Scientist: The target is a bacterial nicotinate-nucleotide adenylyltransferase: MKVGLYFGSFNPIHIGHLIIANHIAEYSDLDQVWFVVTPHNPFKKKSSLLDNYQRLEMVYRATKDYQRLQPSNIEFNLPQPNYTVNTLVHLQEKYPNYEFALIMEKTT

The starting nanobody, numbered sequentially along its chain, is: QVQLVESGGGLVQAGGSLKVSCAASGRSPNLVVMAWFRQAPGKEREFVSGINLFDSAKYADSVKGRFTISRDNTKNTVSLQMDSLKPEDTAVYYCAADLIYRRNFGNEDFYDYWGQGTQVTVSS

Folding the sequences together gives this model.
């Protein structure tokens, strides 16, 4: 299985995210696109920032009818800060038969 | 460490009903996926039902329409209401859980946490 990883805070997910992910899923060799929800930075406080599970739920509800799109909370229980390379190592350990590709890297 | 404890198993007549429950003991993180598997003597363990944190549920074809899964997110508890029970439903029922979201509930290799099982016996 080939999985594309779309990292972001998704606070919240919006139609632009869905258009990009669905296009990549349809016109690439990827079997799935995972919206990897970046967990809250404990040192960053904003009144508009949804908690981790609220953002995960919104991604779930936006993607549940798209067979090739889904949320991922794989970073929620990893030590912070969440570096992409550490997340990839963890994913490869958990899913040894999967191939992972980066679609977009988080900028923080 | 998550420890899962099943309860509510027992002996019931065919056509009867039974409810099994599973709870995480102690302090535990949010269990994003919770599921029931079962194993009859001499058979491989098979998926029965699963539910995610957002109340999306799935059922094996053999139990669809007869079993209902539900969860209480405040207590990290999952329950399986089993109606119209058949002798073929006789098995040890295992609770399974994971911290990671997934769409496919039926792959037992993806669950990190398992209970000890509770026996359900359906007599004819």
């Amino acid at each position: 299985m080939k999985v594309g990883l779309y990292f972001g805070s998704f606070n919240p997910i919006h139609i632009g995210h869905l258009i990009i992910a669905n296009h990549i899923a349809e016109y690439s060799d990827l079997d799935q696109v995972w919206f990897v929800v970046t967990p809250h930075n404990p040192f960053k406080k904003k009144s508009s920032l949804l908690d981790n599970y609220q953002r995960l739920e919104m991604v779930y509800r936006a993607t549940k009818d798209y067979q090739r799109l889904q949320p991922s909370n794989i970073e929620f229980n990893l030590p912070q800060p969440n570096y992409t390379v550490n997340t990839l190592v963890h994913l490869q350990e958990k899913y040894p038969n999967y191939e992972f590709a980066l679609i977009m890297e988080k900028t923080t | 460490q998550v420890q899962l404890v099943e309860s509510g198993g027992g002996l019931v007549q065919a056509g009867g009903s039974l409810k099994v429950s599973c709870a995480a003991s102690g302090r535990s993180p949010n269990l994003v996926v919770m599921a029931w598997f079962r194993q009859a003597p001499g058979k491989e363990r098979e998926f029965v039902s699963g539910i995610n944190l957002f109340d999306s549920a799935k059922y094996a074809d053999s139990v669809k329409g007869r079993f209902t899964i539900s969860r209480d997110n405040t207590k990290n508890t999952v329950s399986l209401q089993m109606d119209s029970l058949k002798p073929e439903d006789t098995a040890v029922y295992y609770c399974a859980a994971d911290l990671i979201y997934r769409r496919n509930f039926g792959n037992e290799d993806f669950y990190d946490y398992w209970g000890q099982g509770t026996q359900v016996t359906v007599s004819s």

Colleague: All structures and binding effects here are predictions, so experiments might show something different.

Scientist: What is the verdict on D98Y, in the binder's CDR3?

Colleague: Detrimental, by prediction. Asp98 only grazes target Lys94, and tyrosine finds no stable partner. Nearby, binder Arg102 replaces Phe110 against target Tyr95. Removing a negative charge near the lysine may be the cost.

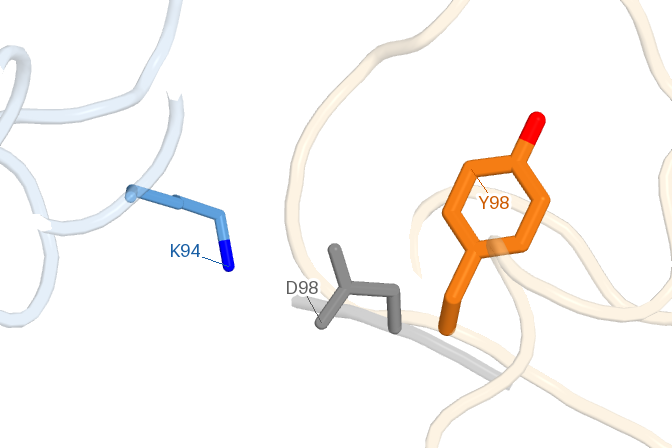
D98Y beside target Lys94, with the old side chain gray, the new one orange and target residues blue. In every panel, a dashed line is a polar contact in that particular model; the discussion ignores those that don't recur across predictions.

Scientist: Would D98E+R103L be considered affinity-maturing?

Colleague: No, it severely erodes predicted affinity. Binder Arg103 originally hydrogen-bonds to the backbone of target Thr63, Tyr66, Gln67 and Leu69, which a leucine side chain cannot do. The variant has no reliable placement, however, and the longer acid at 98 may share the blame.

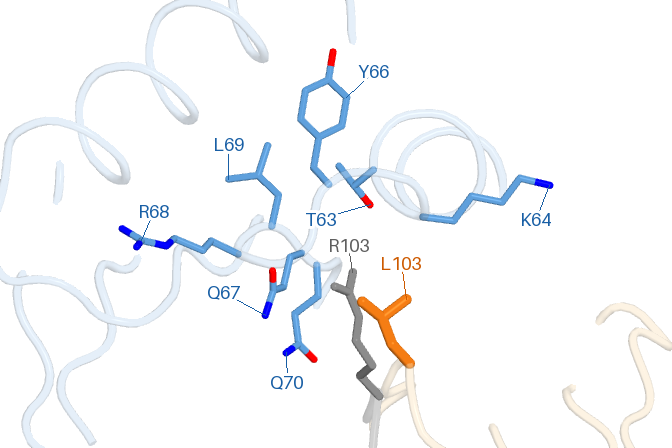
R103L with target Thr63, Tyr66, Gln67, Leu69 and Gln70.

Scientist: Does L99K+F110L leave affinity intact?

Colleague: Predicted affinity actually increases, making this the current lead. Binder residue 99 keeps its backbone hydrogen bond to target Asn73, and Leu110 rests against target Tyr95 as phenylalanine does. These contacts explain neither the gain nor which mutation supplies it.

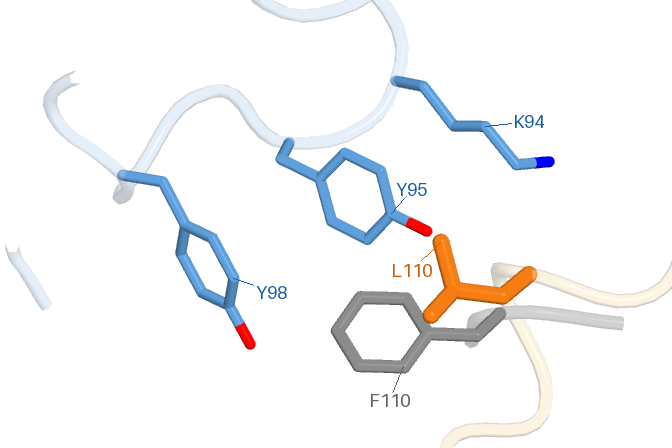
F110L with target Lys94, Tyr95 and Tyr98.

Scientist: Is it true that K99E would leave binding unaffected?

Colleague: Yes, essentially unaffected in the model, so Lys99 stays. Glutamate keeps the bond to target Asn73 and adds one to Asn77. The Asn73 bond uses the binder's backbone, which may be why reversing the charge is tolerated.

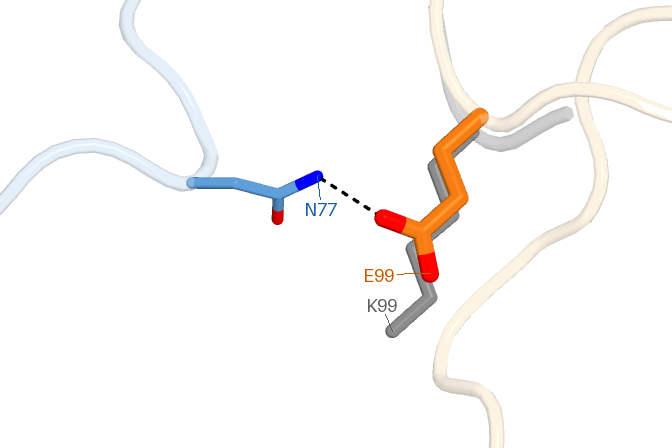
K99E with target Asn77.

Scientist: What is the verdict on F54L+R103M?

Colleague: Strongly detrimental in the prediction. In the current lead, CDR2's Phe54 lies against target Leu56, Glu57 and Tyr60, while Arg103 bonds to the target backbone at Lys64, Tyr66 and Leu69. With both the ring and the guanidinium gone, no dependable binding mode emerges, and their effects cannot be separated.

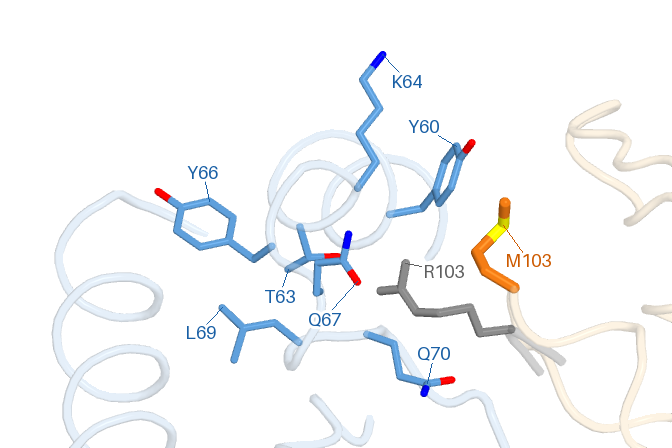
R103M with target Lys64, Tyr66, Leu69 and Gln70.

Scientist: Would I100G+F105L mature affinity?

Colleague: No, computed affinity stays flat, and neither is kept. Glycine gives up Ile100's packing against target Ile74 and Lys94, merely brushing Asn73. Binder position 105 has no lasting contact either way. A salt bridge appears between binder Asp112 and target Lys94, perhaps offsetting the loss.

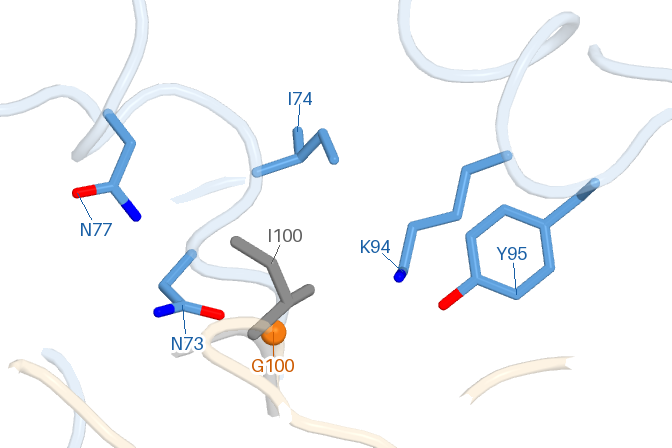
I100G with target Asn73, Ile74 and Lys94.

Scientist: Does I100L+Y101K leave affinity intact?

Colleague: No, predicted affinity drops sharply, and the binder's placement becomes uncertain. Its Tyr101 normally nestles against target Tyr60, Gln70 and Pro71, with a backbone bond to Asn73. A flexible, charged lysine probably replaces that ring poorly, though Leu100 could also disturb the fit against target Ile74 and Lys94.

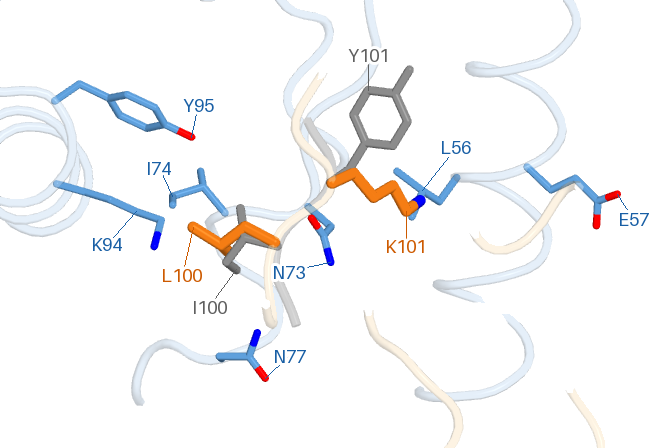
I100L+Y101K laid onto the earlier design's pose, with target Leu56, Glu57, Asn73, Ile74 and Lys94.

Scientist: Would F54Y+R102S leave binding unaffected?

Colleague: No, binding is expected to drop steeply. Tyr54 still meets target Glu57 and Tyr60 but loses Leu56, and binder Ser56 stops packing against Tyr60. Ser102 removes a positive charge near target Lys94 and just skims Gln70. That sounds helpful, so the added hydroxyl at 54 is a plausible culprit, although this trial doesn't isolate it.

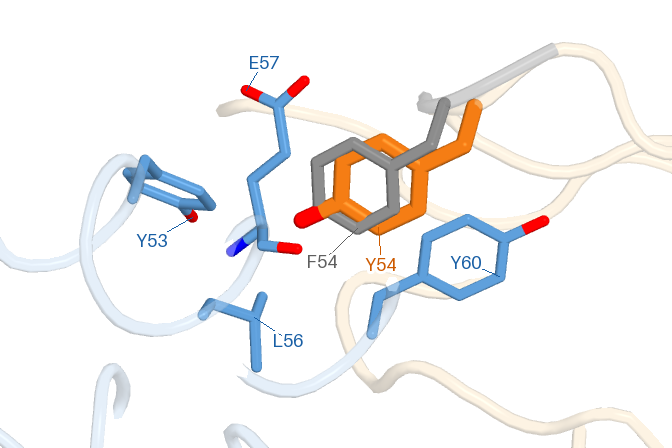
F54Y with target Tyr53, Leu56, Glu57 and Tyr60.

Scientist: And the verdict on R103P?

Colleague: Neutral, as modelled, so Arg103 stays. Proline keeps contact with target Gln70 but loses arginine's bonds to the target backbone, and binder Asp98 loses a salt bridge to target Lys94. The contacts don't explain this tolerance; perhaps proline compensates by stiffening the loop. It cautions against blaming the earlier losses on those hydrogen bonds alone.

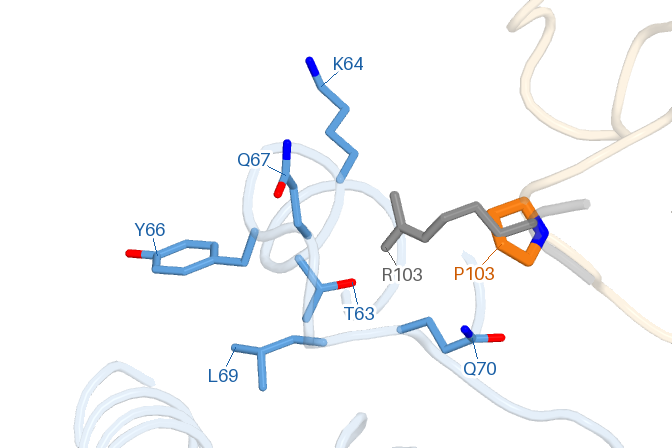
R103P with target Lys64, Tyr66, Leu69 and Gln70.

Scientist: Would N30V+I100D count as affinity-maturing?

Colleague: Yes, it is predicted to mature affinity and becomes the current lead. In CDR1, Val30 settles against target Tyr53, which asparagine scarcely reaches. Asp100 retains the contacts with target Ile74 and Lys94 and adds a salt bridge to that lysine. Nonpolar packing, charge pairing or both could account for the gain.

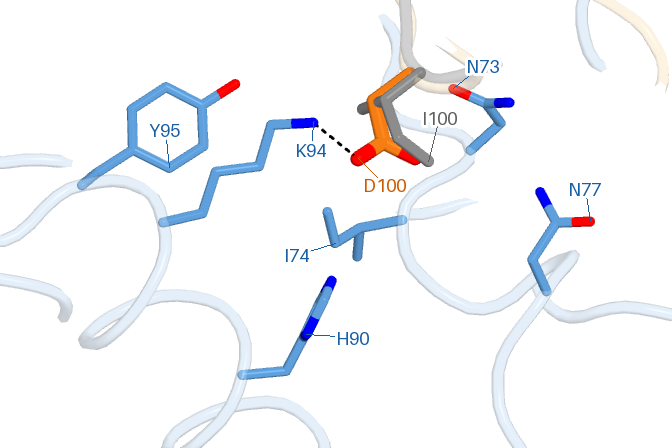
I100D with target Asn73, Ile74 and Lys94.

Scientist: Does R102F leave affinity intact?

Colleague: Computed affinity actually increases, and Phe102 joins the current lead. Arg102 holds a positive charge close to target Lys94, whereas phenylalanine is neutral and only brushes target Gln70. With so little new contact, relief of repulsion is the likelier explanation.

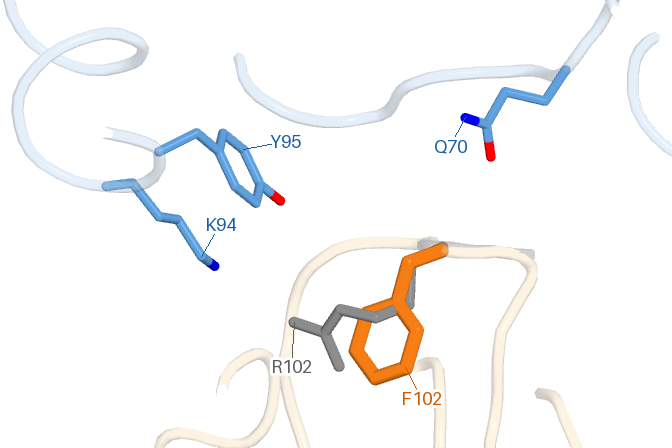
R102F with target Gln70, Lys94 and Tyr95.

Scientist: Is it true that F54L+R103E would leave binding unaffected?

Colleague: No, predicted binding falls a long way. Leu54 still reaches target Leu56, Glu57 and Tyr60, though without an aromatic face. Glu103 leans on target Gln70 but loses the bonds to the target backbone. An acid may be unwelcome near those carbonyls, or leucine may fit less snugly; either could contribute.

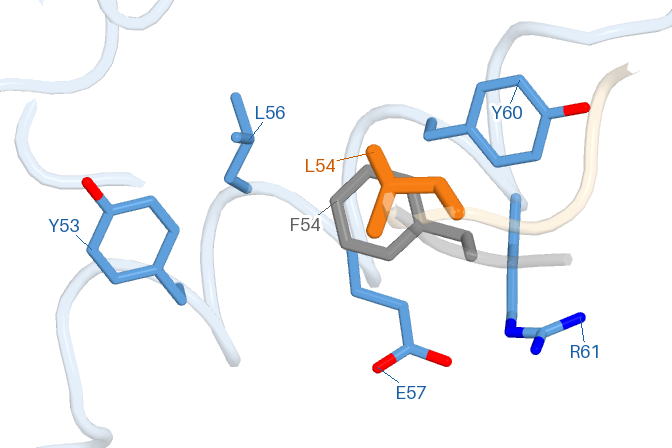
F54L with target Leu56, Glu57 and Tyr60.

Scientist: What is the verdict on P29E+D100E?

Colleague: Neutral by prediction, so the current lead stands. Pro29 has only a glancing contact with target Asn77, and Glu29 has no steady one. Glu100 preserves aspartate's packing against target Ile74 and Lys94, along with the salt bridge, suggesting that either acid serves.

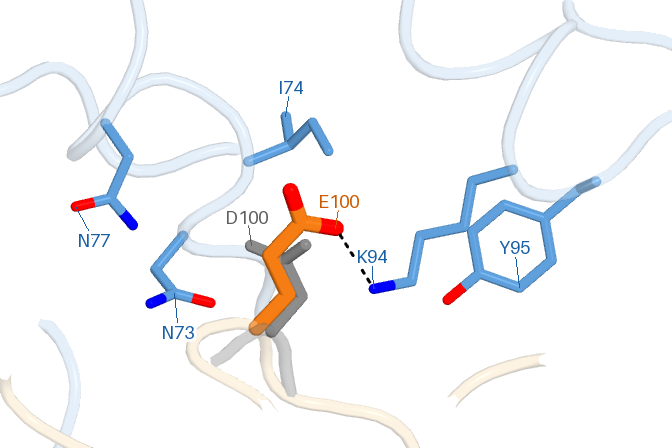
D100E with target Ile74, Asn77 and Lys94.

Scientist: Would Y101S+D112K be considered affinity-maturing?

Colleague: No, it greatly erodes modelled affinity. Serine loses Tyr101's contacts with target Tyr60, Gln70, Pro71 and Asn73. Lys112 turns a salt bridge with target Lys94 into a meeting of like charges, and binder Asp98 loses its bridge too. Both mutations plausibly hurt.

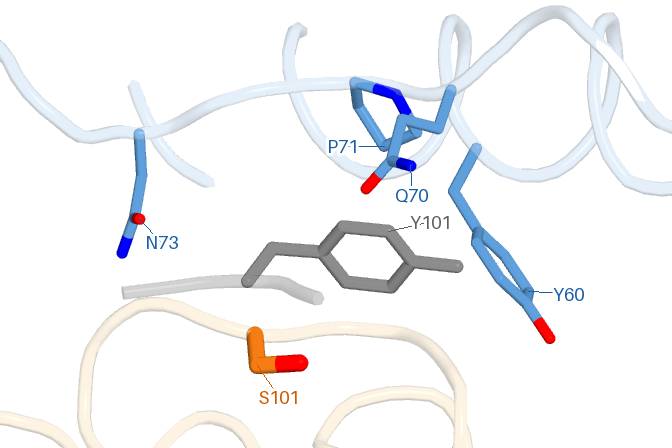
Y101S with target Tyr60, Gln70, Pro71 and Asn73.

Scientist: Does D100Y+Y101G leave affinity intact?

Colleague: No, predicted affinity drops heavily. Tyr100 hydrogen-bonds to target Asn77 and His90 but forfeits the Lys94 salt bridge, while Gly101 holds none of Tyr101's contacts. Binder Phe102 now lies against target Leu56 and Tyr60, apparently without making up the difference.

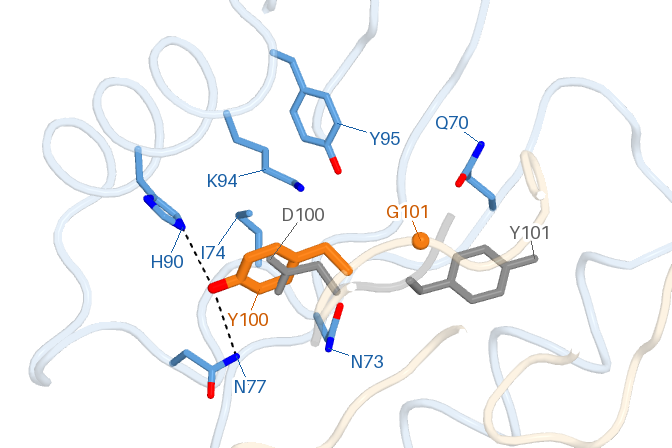
D100Y+Y101G with target Asn73, Ile74, Asn77, His90 and Lys94.

Scientist: Would D98S leave binding unaffected?

Colleague: Yes, essentially unaffected in the prediction, and Asp98 stays. Serine reduces a salt bridge with target Lys94 to a faint touch. Binder Asp100 and Asp112 also pair with that lysine, which may make this acid dispensable.

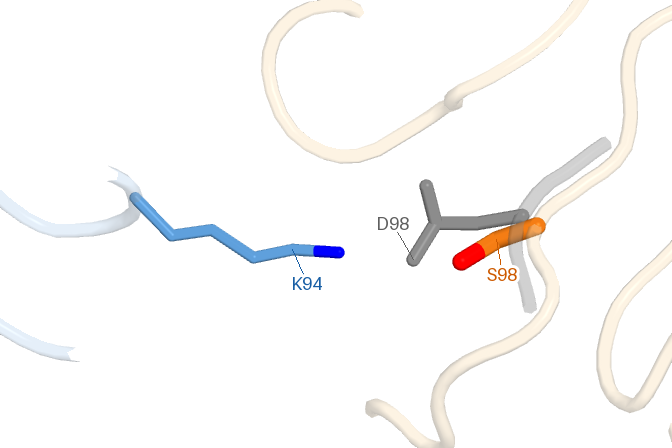
D98S with target Lys94.

Scientist: Which design is best overall?

Colleague: The one carrying N30V+L99K+I100D+R102F+F110L. It is predicted to be far better than the start, with a confidently modelled interface: QVQLVESGGGLVQAGGSLKVSCAASGRSPVLVVMAWFRQAPGKEREFVSGINLFDSAKYADSVKGRFTISRDNTKNTVSLQMDSLKPEDTAVYYCAADKDYFRNFGNEDLYDYWGQGTQVTVSS

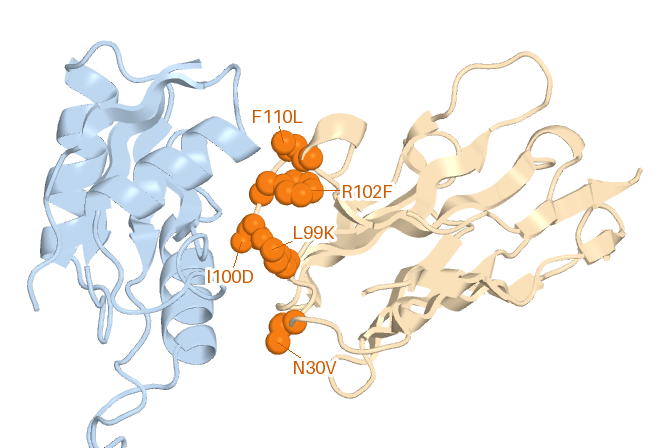
The whole final complex, with the target pale blue, the binder pale orange and side chains that differ from the start as orange spheres.

Scientist: So what does this target want from a binder?

Colleague: The predictions favor two aromatic residues around target Tyr60: binder Phe54, which also meets Leu56 and Glu57, and binder Tyr101, which reaches Gln70 and Pro71. Every variant replacing either fares far worse, though always alongside another mutation.

Around target Lys94, they favor an acid at binder position 100, Asp112 retained, and a neutral phenylalanine at 102. The best design also sets nonpolar Val30 and Leu53 against target Tyr53, and Leu110 against target Tyr95, while its backbone at 99 and 101 bonds to target Asn73. At binder position 103, arginine or proline serves; leucine, methionine and glutamate appear only in much poorer double mutants.

By these predictions, avoid replacing the rings at 54 and 101, putting tyrosine at 98, or placing positive charge at 102 or 112, close to the target's Lys94.